The target is a plasmid stabilization protein from an unclassified Devosia.

Target sequence: MKVILTEPAEADLEDIADFIAQDNAARAESFVAEIIERCLSLGEAPERHVVYARVLHQDIRRCPYGAYLIFYAVEGDNVEITRVIHGARDYARIFFPEED

Starting nanobody, numbered sequentially like the target: QVQLVESGGGLVQAGGSLRLSCAASGRTDGIGISGWFRQAPGKEREFVAVVFWEDGSTDYAHSVKGRFTISRDNAKNTVYLQMNSLKPEDTAVYYCAVNRALSGGRERAYWGQGTQVTVSS

Backbone model:
């Protein structure tokens, strides 16, 4: 299946890169490439990871990569990457913002 | 959408225990992750614990590991926080939160009004 990064997932990757680049710019680039490669691997057997949430006719699944979680769903003939987060560091900011 | 009501807070001596509950009502389909957060006076709100709704996996802030246990009862749409070996530094308003996934990869967070936990020395 074709793998597509959504705008939120692309923004997540940019935030991750910026965070790592504070200490190591080369590692920020290499790590984002690793996550992208992991995302592309989900085009093969996308149902193999645990369900995160069930929304109407669609299962949203999560795939671990180290301390990070990749969230995705099968949409038509595509695997759509919806979010990429660092677990303990990002729970509040990503899943539980204080906004209205 | 989703309404969250916390309960179980109160005053307790150091070394004691409390059990917080958070009942969700309204549009509760699509909950993927729920959590507890706390805010002490003059401090920023901090992460305490999360539980993933479908598989029950959990994660904790370092300061509460081994003392606090988060759990959920999907049939009752309720999240719990068992707090043991309480310390004065655990004093805070405790907030329950859920993240409800929406179609198209969107999501929305909902918060309760908070419940006060006070730990006396």
């Amino acid at each position: 299946m074709k793998v597509i990064l959504t705008e939120p997932a692309e923004a997540d990757l940019e935030d991750i890169a910026d965070f790592i680049a504070q200490d190591n710019a080369a590692r920020a680039e290499s790590f984002v490439a690793e996550i992208i490669e992991r995302c592309l691997s989900l085009g093969e057997a996308p149902e193999r990871h645990v369900v995160y949430a069930r929304v109407l006719h669609q299962d949203i699944r999560r795939c671990p990569y180290g301390a990070y979680l990749i969230f995705y769903a099968v949409e038509g003939d595509n695997v759509e990457i919806t979010r990429v987060i660092h677990g303990a560091r990002d729970y509040a900011r990503i899943f539980f913002p204080e906004e209205d | 959408q989703v309404q969250l009501v916390e309960s179980g807070g109160g005053l307790v001596q150091a070394g004691g225990s409390l059990r917080l509950s958070c009942a969700a009502s309204g549009r509760t389909d699509g909950i993927g992750i729920s959590g507890w957060f706390r805010q002490a006076p003059g401090k920023e709100r901090e992460f305490v614990a999360v539980v993933f709704w479908e598989d029950g996996s959990t994660d904790y802030a370092h300061s509460v590991k081994g003392r606090f246990t988060i759990s959920r009862d999907n049939a009752k749409n309720t999240v719990y926080l068992q707090m043991n070996s309480l310390k004065p530094e655990d004093t805070a308003v405790y907030y329950c939160a859920v993240n409800r996934a929406l179609s198209g990869g969107r999501e929305r967070a909902y918060w309760g009004q908070g419940t006060q936990v006070t730990v006396s020395s």

All structures and binding effects described here come from computation rather than measurement.

The first candidate makes the substitutions G32F and G35H in the binder's CDR1. G32 grazes target Y52 and A53, and G35 grazes target F96. Think of this pair as a large downgrade to predicted binding. No reliable complex emerges, perhaps because one or both rings need more room than glycine leaves. The starting design remains the running best, on which each candidate is built until one improves on it.

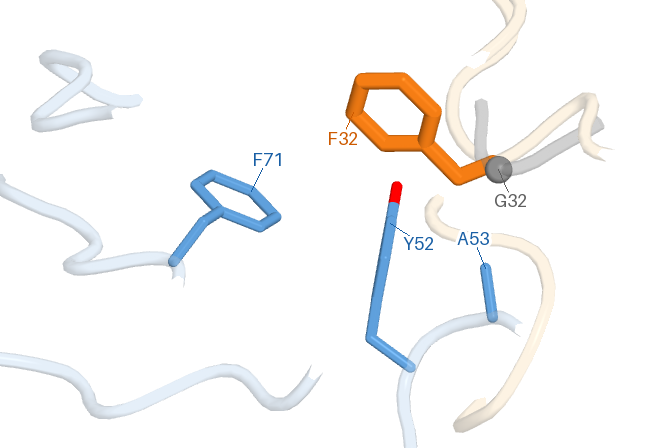
G32F beside target Y52, A53 and F71, with the old side chain gray, the new one orange and target residues blue. In every panel, a dashed line is a polar contact in that particular model; the description keeps to bonds found in a majority of the models.

Next come D59Y in CDR2 and G104R in CDR3. Binder D59 lies against target Y91 and hydrogen bonds to it, while G104 has no lasting contact. The variant is predicted to bind about as well as the running best, which stays. The tyrosine rests against target A88 and Y91, and the arginine finds no steady partner. Added ring contact may offset the lost hydrogen bond, though other contacts also change.

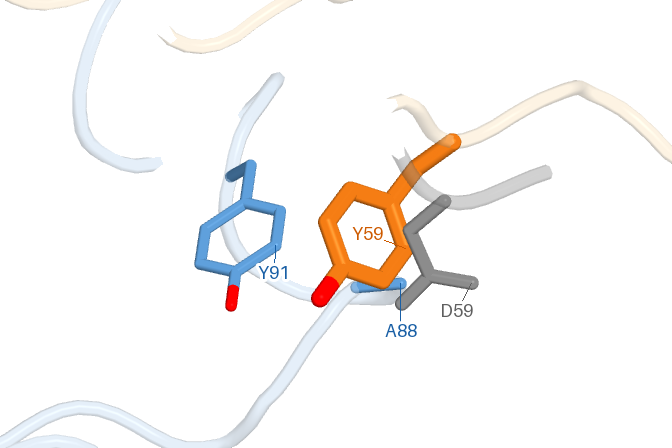
D59Y with target A88 and Y91.

D55Y removes a CDR2 salt bridge to target R62, and S103D replaces a CDR3 serine that brushes target V55. Applied to this binder, they yield a looser predicted binder. The tyrosine meets target V51, Y52 and A53 and hydrogen bonds to target D59, while the aspartate has no stable partner. The pose shifts, and binder I33 and F52 lose contacts, suggesting that the salt bridge helps position the binder.

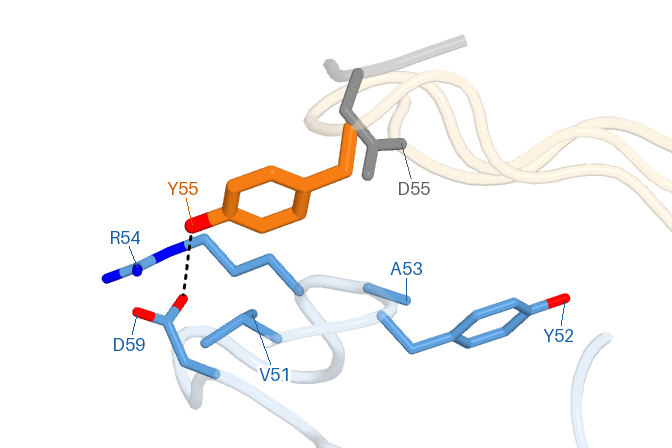
D55Y near target V51, Y52, A53 and D59, with the old binder overlaid on the new pose.

F52V and D59E both alter CDR2. Binder F52 nestles among target Y52, R62, L69 and Y91, and D59 hydrogen bonds to that same Y91. The variant is expected to be far less able to bind, and its placement is uncertain. Valine may leave the ring's space unfilled, or the longer glutamate may fit poorly.

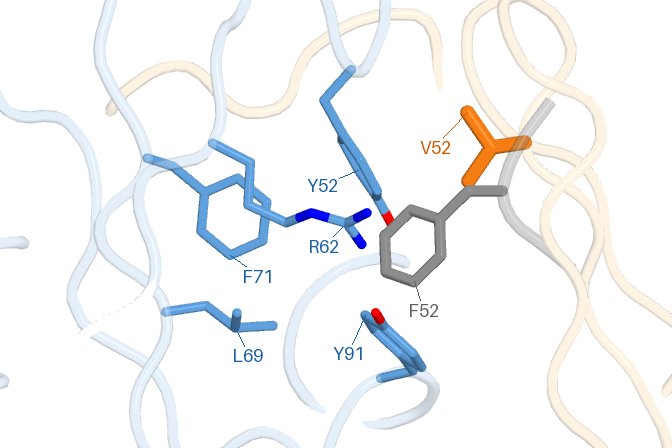
F52V among target Y52, R62, L69 and Y91.

G30W enlarges a CDR1 glycine that skims target A53 and R54. With it comes N99I in CDR3, where the asparagine contacts target F95 and F96 and hydrogen bonds to the F95 backbone. Seemingly, predicted affinity is much lower than that of the running best, with no dependable pose. Isoleucine's side chain cannot hydrogen bond, and tryptophan could distort CDR1.

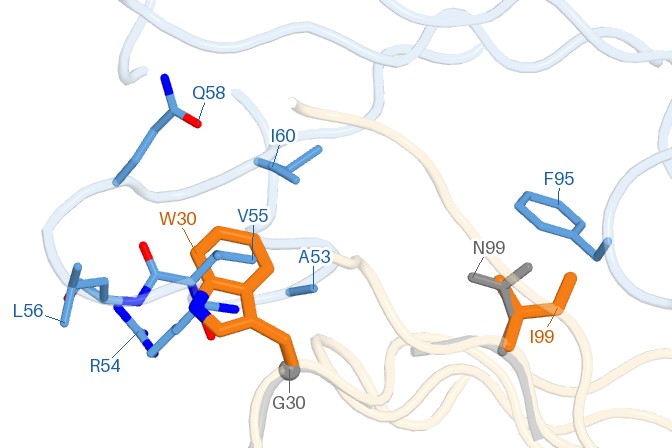
N99I and G30W near target A53, R54 and F95, with the variant overlaid on the earlier pose.

F52Y adds a hydroxyl to the binder ring beside target Y52, R62, L69 and Y91, while V98F enlarges a CDR3 valine with only marginal contact to target F96. Against the target, they make for a far worse predicted binder that cannot be placed with confidence. The hydroxyl may be awkward to bury, or the new ring may disturb the base of CDR3.

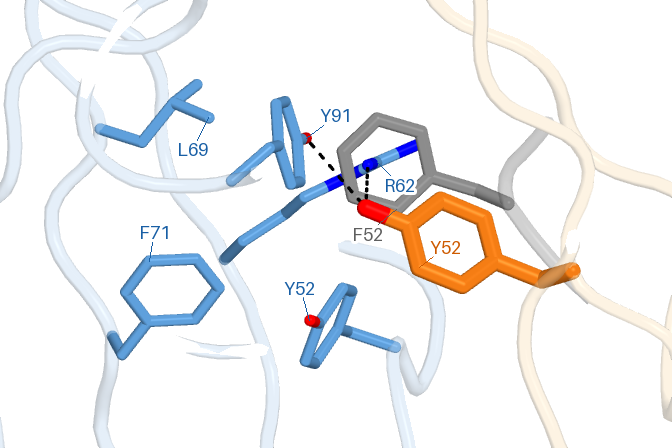
F52Y among target Y52, R62, L69 and Y91.

S34N in CDR1 and V98L in CDR3 replace two residues that only graze target F96. Think of them as a large downgrade to modelled binding, with no trustworthy pose. Such faint contacts do not explain the loss; these side chains may instead support the binder's own fold.

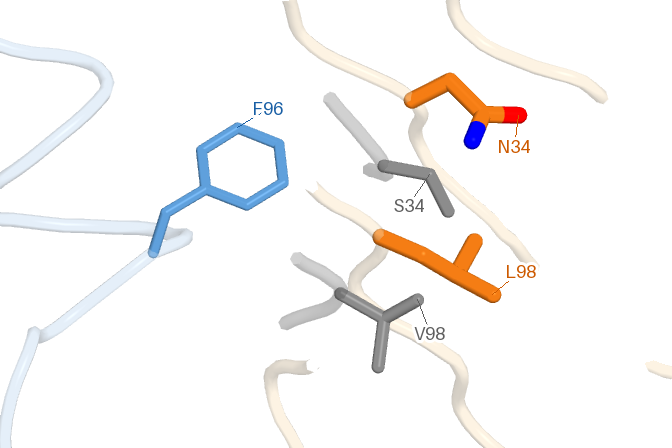
S34N and V98L near target F96.

S103R and E107S rearrange the charges of CDR3. S103 brushes target V55, and E107 forms a salt bridge with target R83. The variant is predicted to bind more avidly than the running best, and takes its place. R103 forms a salt bridge with target E75, while S107 holds no steady contact. The new charge pair may be worth more than the old, but neither substitution is tested alone.

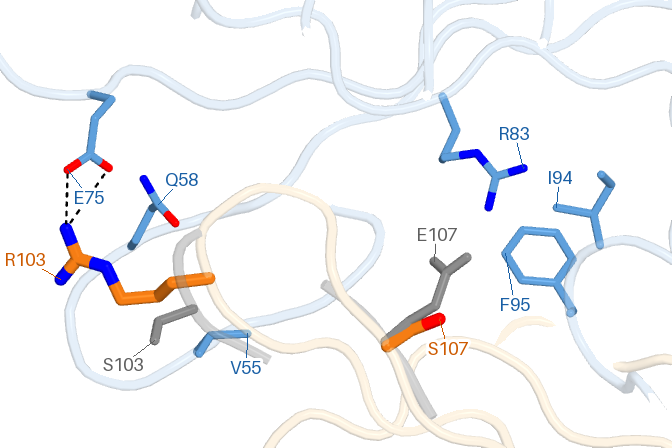
S103R and E107S with target V55, E75 and R83.

I33T and F52N make two hydrophobic positions polar. In CDR1, I33 touches target Y52, Y91, F95 and F96, while binder F52 touches target Y52, R62, L69 and Y91. Applied together, they yield a much looser predicted binder with no settled position. Smaller, polar side chains probably cover this aromatic surface poorly.

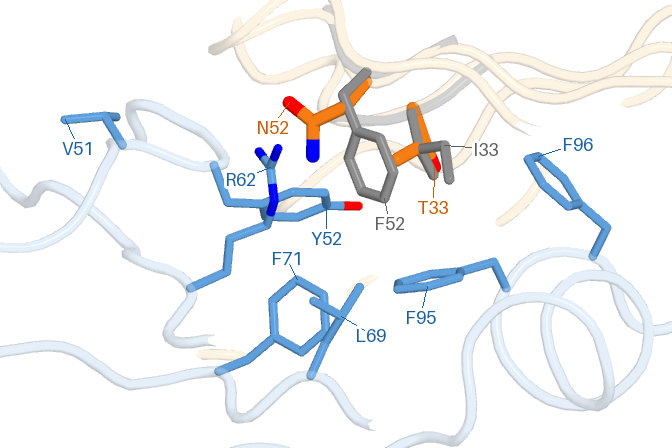
I33T and F52N near target Y52, R62, F95 and F96, with the variant overlaid on the earlier pose.

S34N returns, again replacing a serine at the edge of target F96, now alongside A101V in CDR3. A101 lightly touches target Y52, A53, V55 and I60. The variant is expected to be less able to bind. Valine makes fuller contact with the first three, and N34 still only grazes F96, but framework W111 loses its hydrogen bond to the backbone of target P97. Any benefit from valine may be outweighed by that loss or by the asparagine.

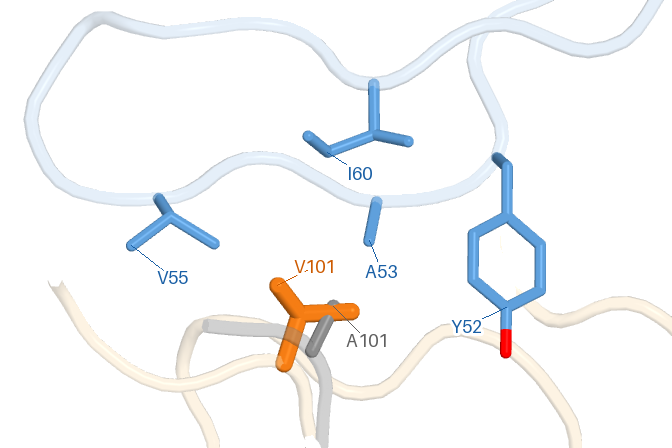
A101V with target Y52, A53, V55 and I60.

G35T adds a branched side chain where the binder skims target F96, and V50I lengthens a CDR2 valine resting on target Y91. Seemingly, computed affinity is far lower, and no convincing complex forms. Position 35 has now been enlarged twice with this result, hinting at limited room, although isoleucine could also crowd Y91.

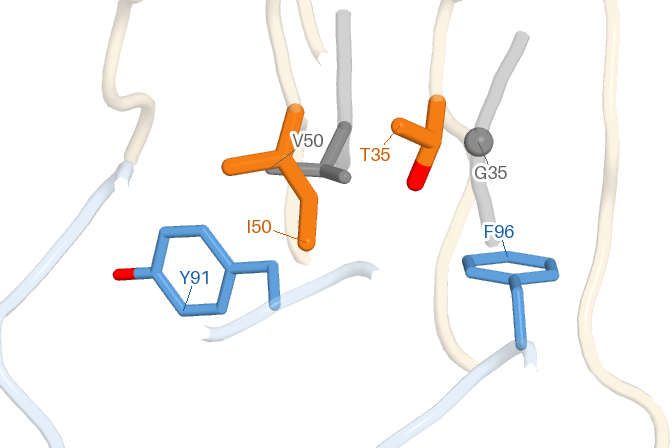
V50I and G35T near target Y91 and F96.

F52Y is now paired with R103G, altering the binder ring beside target Y52, R62, L69 and Y91 and removing the salt bridge to target E75. Against the target, this makes for a worse predicted binder. The tyrosine keeps target Y52 and R62 but loses L69 and Y91, and G103 merely brushes target V55. Either change could account for the decline.

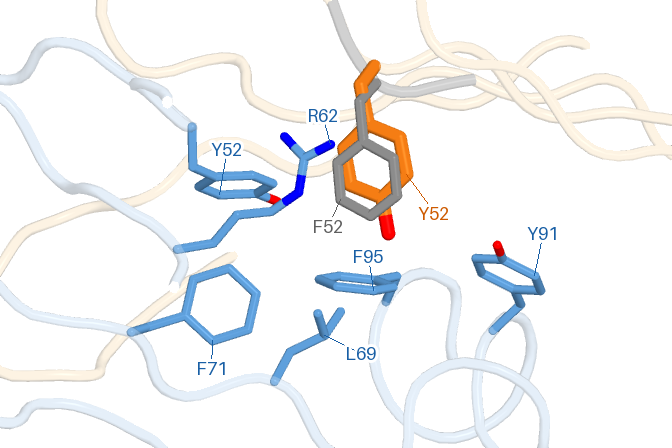
F52Y with target Y52, R62, L69, Y91 and F95.

G30D puts a charge where the binder grazes target A53, R54 and V55, and D55F removes the aspartate paired with target R62. Think of this as a large downgrade to expected binding, with no reliable pose. Both aromatic replacements of D55 accompany losses, consistent with a useful salt bridge, though CDR1 may also need its flexible glycine.

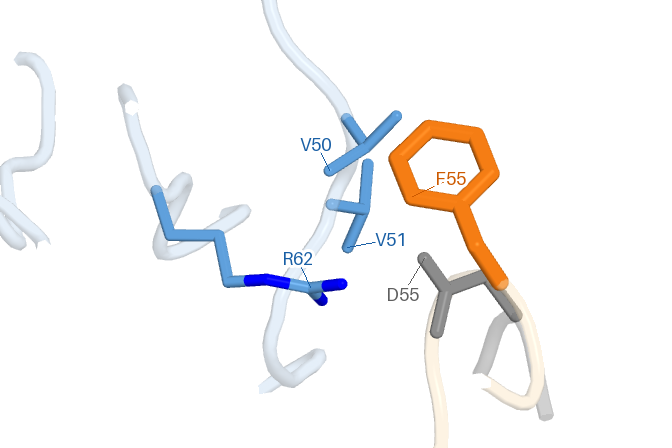
D55F near target V50, V51 and R62, with the variant overlaid on the earlier pose.

F52W enlarges the binder ring that meets target Y52, R62, L69 and Y91. A109L enlarges a CDR3 alanine in light contact with target F95, F96 and P97. The variant is predicted to bind far less avidly than the running best, and its orientation is unresolved. Both suit a hydrophobic surface chemically, so size or shape is the more plausible problem.

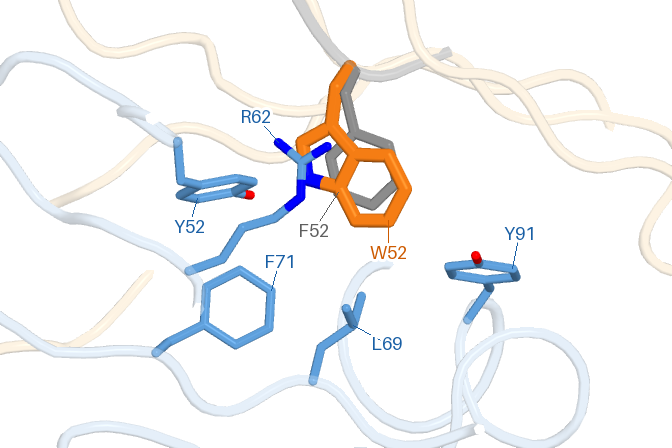
F52W near target Y52, R62, L69 and Y91, with the variant overlaid on the earlier pose.

G35K places lysine where the binder grazes target F96, and A101P stiffens CDR3 where alanine brushes target Y52, A53, V55 and I60. Applied to this binder, they yield a much looser predicted binder with no credible pose. Proline's part cannot be separated here, but a long, charged side chain at position 35 fits the suspicion that space there is tight.

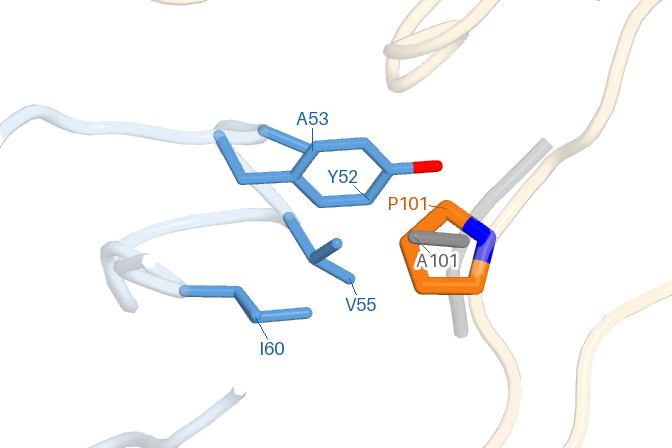
A101P near target Y52, A53, V55 and I60, with the variant overlaid on the earlier pose.

G32K replaces the glycine skimming target Y52 and A53, while D59G removes the side chain that hydrogen bonds to target Y91. The variant is expected to be far less able to bind, and cannot be reliably positioned. Lysine may be too large for position 32, and glycine at 59, unlike the earlier tyrosine, offers Y91 nothing in exchange.

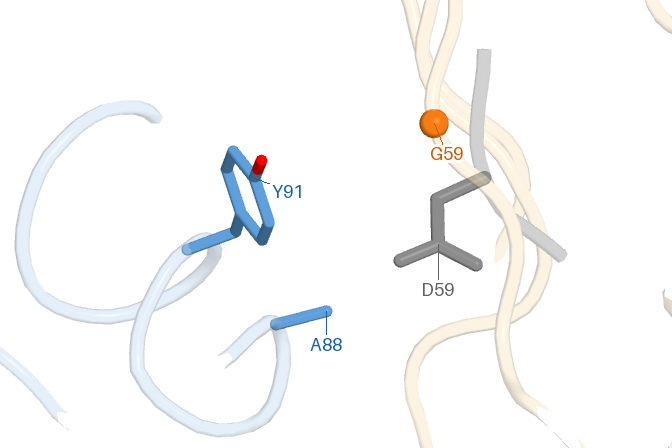
D59G with target A88 and Y91.

F52Y, at the ring adjoining target Y52, R62, L69 and Y91, is combined with N99L, which replaces the asparagine bonded to the backbone of target F95. Seemingly, predicted affinity is much lower, with no dependable complex. Leucine resembles asparagine in shape but lacks its amide, so a polar group may matter here. However, F52Y has accompanied a loss every time.

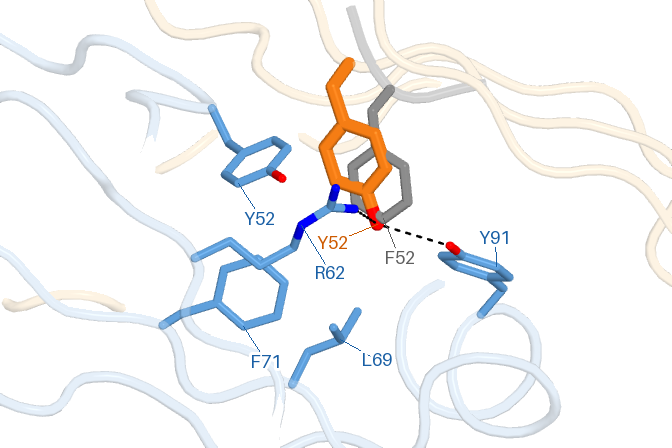
F52Y among target Y52, R62, L69 and Y91.

A97I and V98I enlarge neighbors at the base of CDR3, where A97 sits against target F96 and V98 only grazes it. Against the target, they make for a far worse modelled binder with no clear pose. The small alanine may be what leaves room for F96, though every enlargement of V98 has also fared badly.

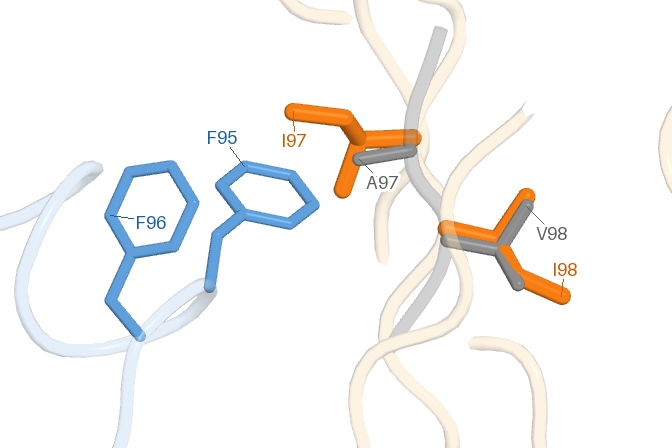
A97I and V98I with target F95 and F96.

G32A adds a methyl group where the binder skims target Y52 and A53, and it comes with A101P, at the alanine brushing target Y52, A53, V55 and I60. Think of this pair as an upgrade to predicted binding, making it the new running best. A32 now rests against target Y52, and P101 against Y52 and A53. Binder N99 trades its hydrogen bond to the F95 backbone for one to target Y52, and binder V50 gains contact with target F96. Compact additions may fill space and steady the loops, though neither earns the credit alone. Proline's presence here points to G35K as the likelier cause of the earlier loss.

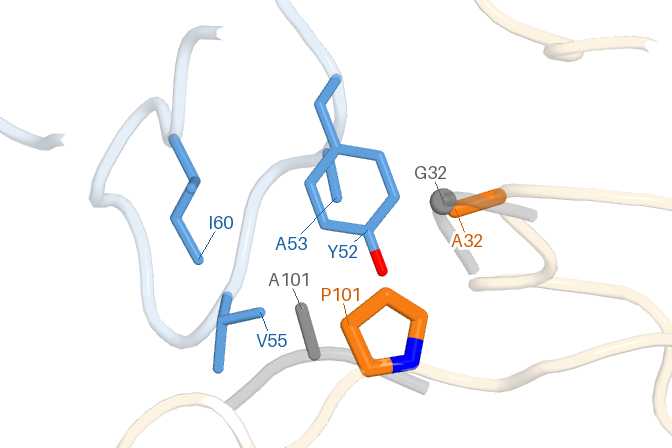
A101P and G32A with target Y52, A53, V55 and I60.

This candidate, carrying G32A, A101P, S103R and E107S, is the overall best. It is predicted to bind far better than the starting design, with moderate confidence in the modelled interface.

Final sequence: QVQLVESGGGLVQAGGSLRLSCAASGRTDGIAISGWFRQAPGKEREFVAVVFWEDGSTDYAHSVKGRFTISRDNAKNTVYLQMNSLKPEDTAVYYCAVNRPLRGGRSRAYWGQGTQVTVSS

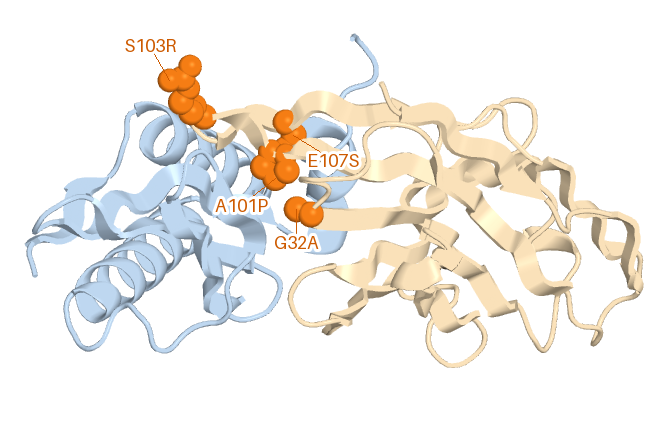
The final complex, with the target pale blue, the binder pale orange and side chains that differ from the start as orange spheres.

The predictions favor close hydrophobic cover of the target's Y52, Y91, F95 and F96. Binder I33, V50 and F52 supply it together with framework F37, F47 and W111, while the small A97 lies against F96. Around target Y52 and A53, the compact pair A32 and P101 is favored.

Polar partners complete the interface: binder D55 and S57 for target R62, an amide at binder position 99 for target Y52, and aspartate at position 59 for target Y91, although tyrosine appears tolerable there. The predictions also favor R103 with S107, but not necessarily through the bridge to target E75. In the final model, R103 lies against target L56 and S107 against target F95.

The predictions argue against replacing binder F52, D55 or the glycines at 30 and 35, and against bulk at 32, 97 or 98, polarity at 33, or a purely hydrophobic side chain at 99. Because every candidate changes two residues, these cautions are inferences rather than verdicts on single substitutions.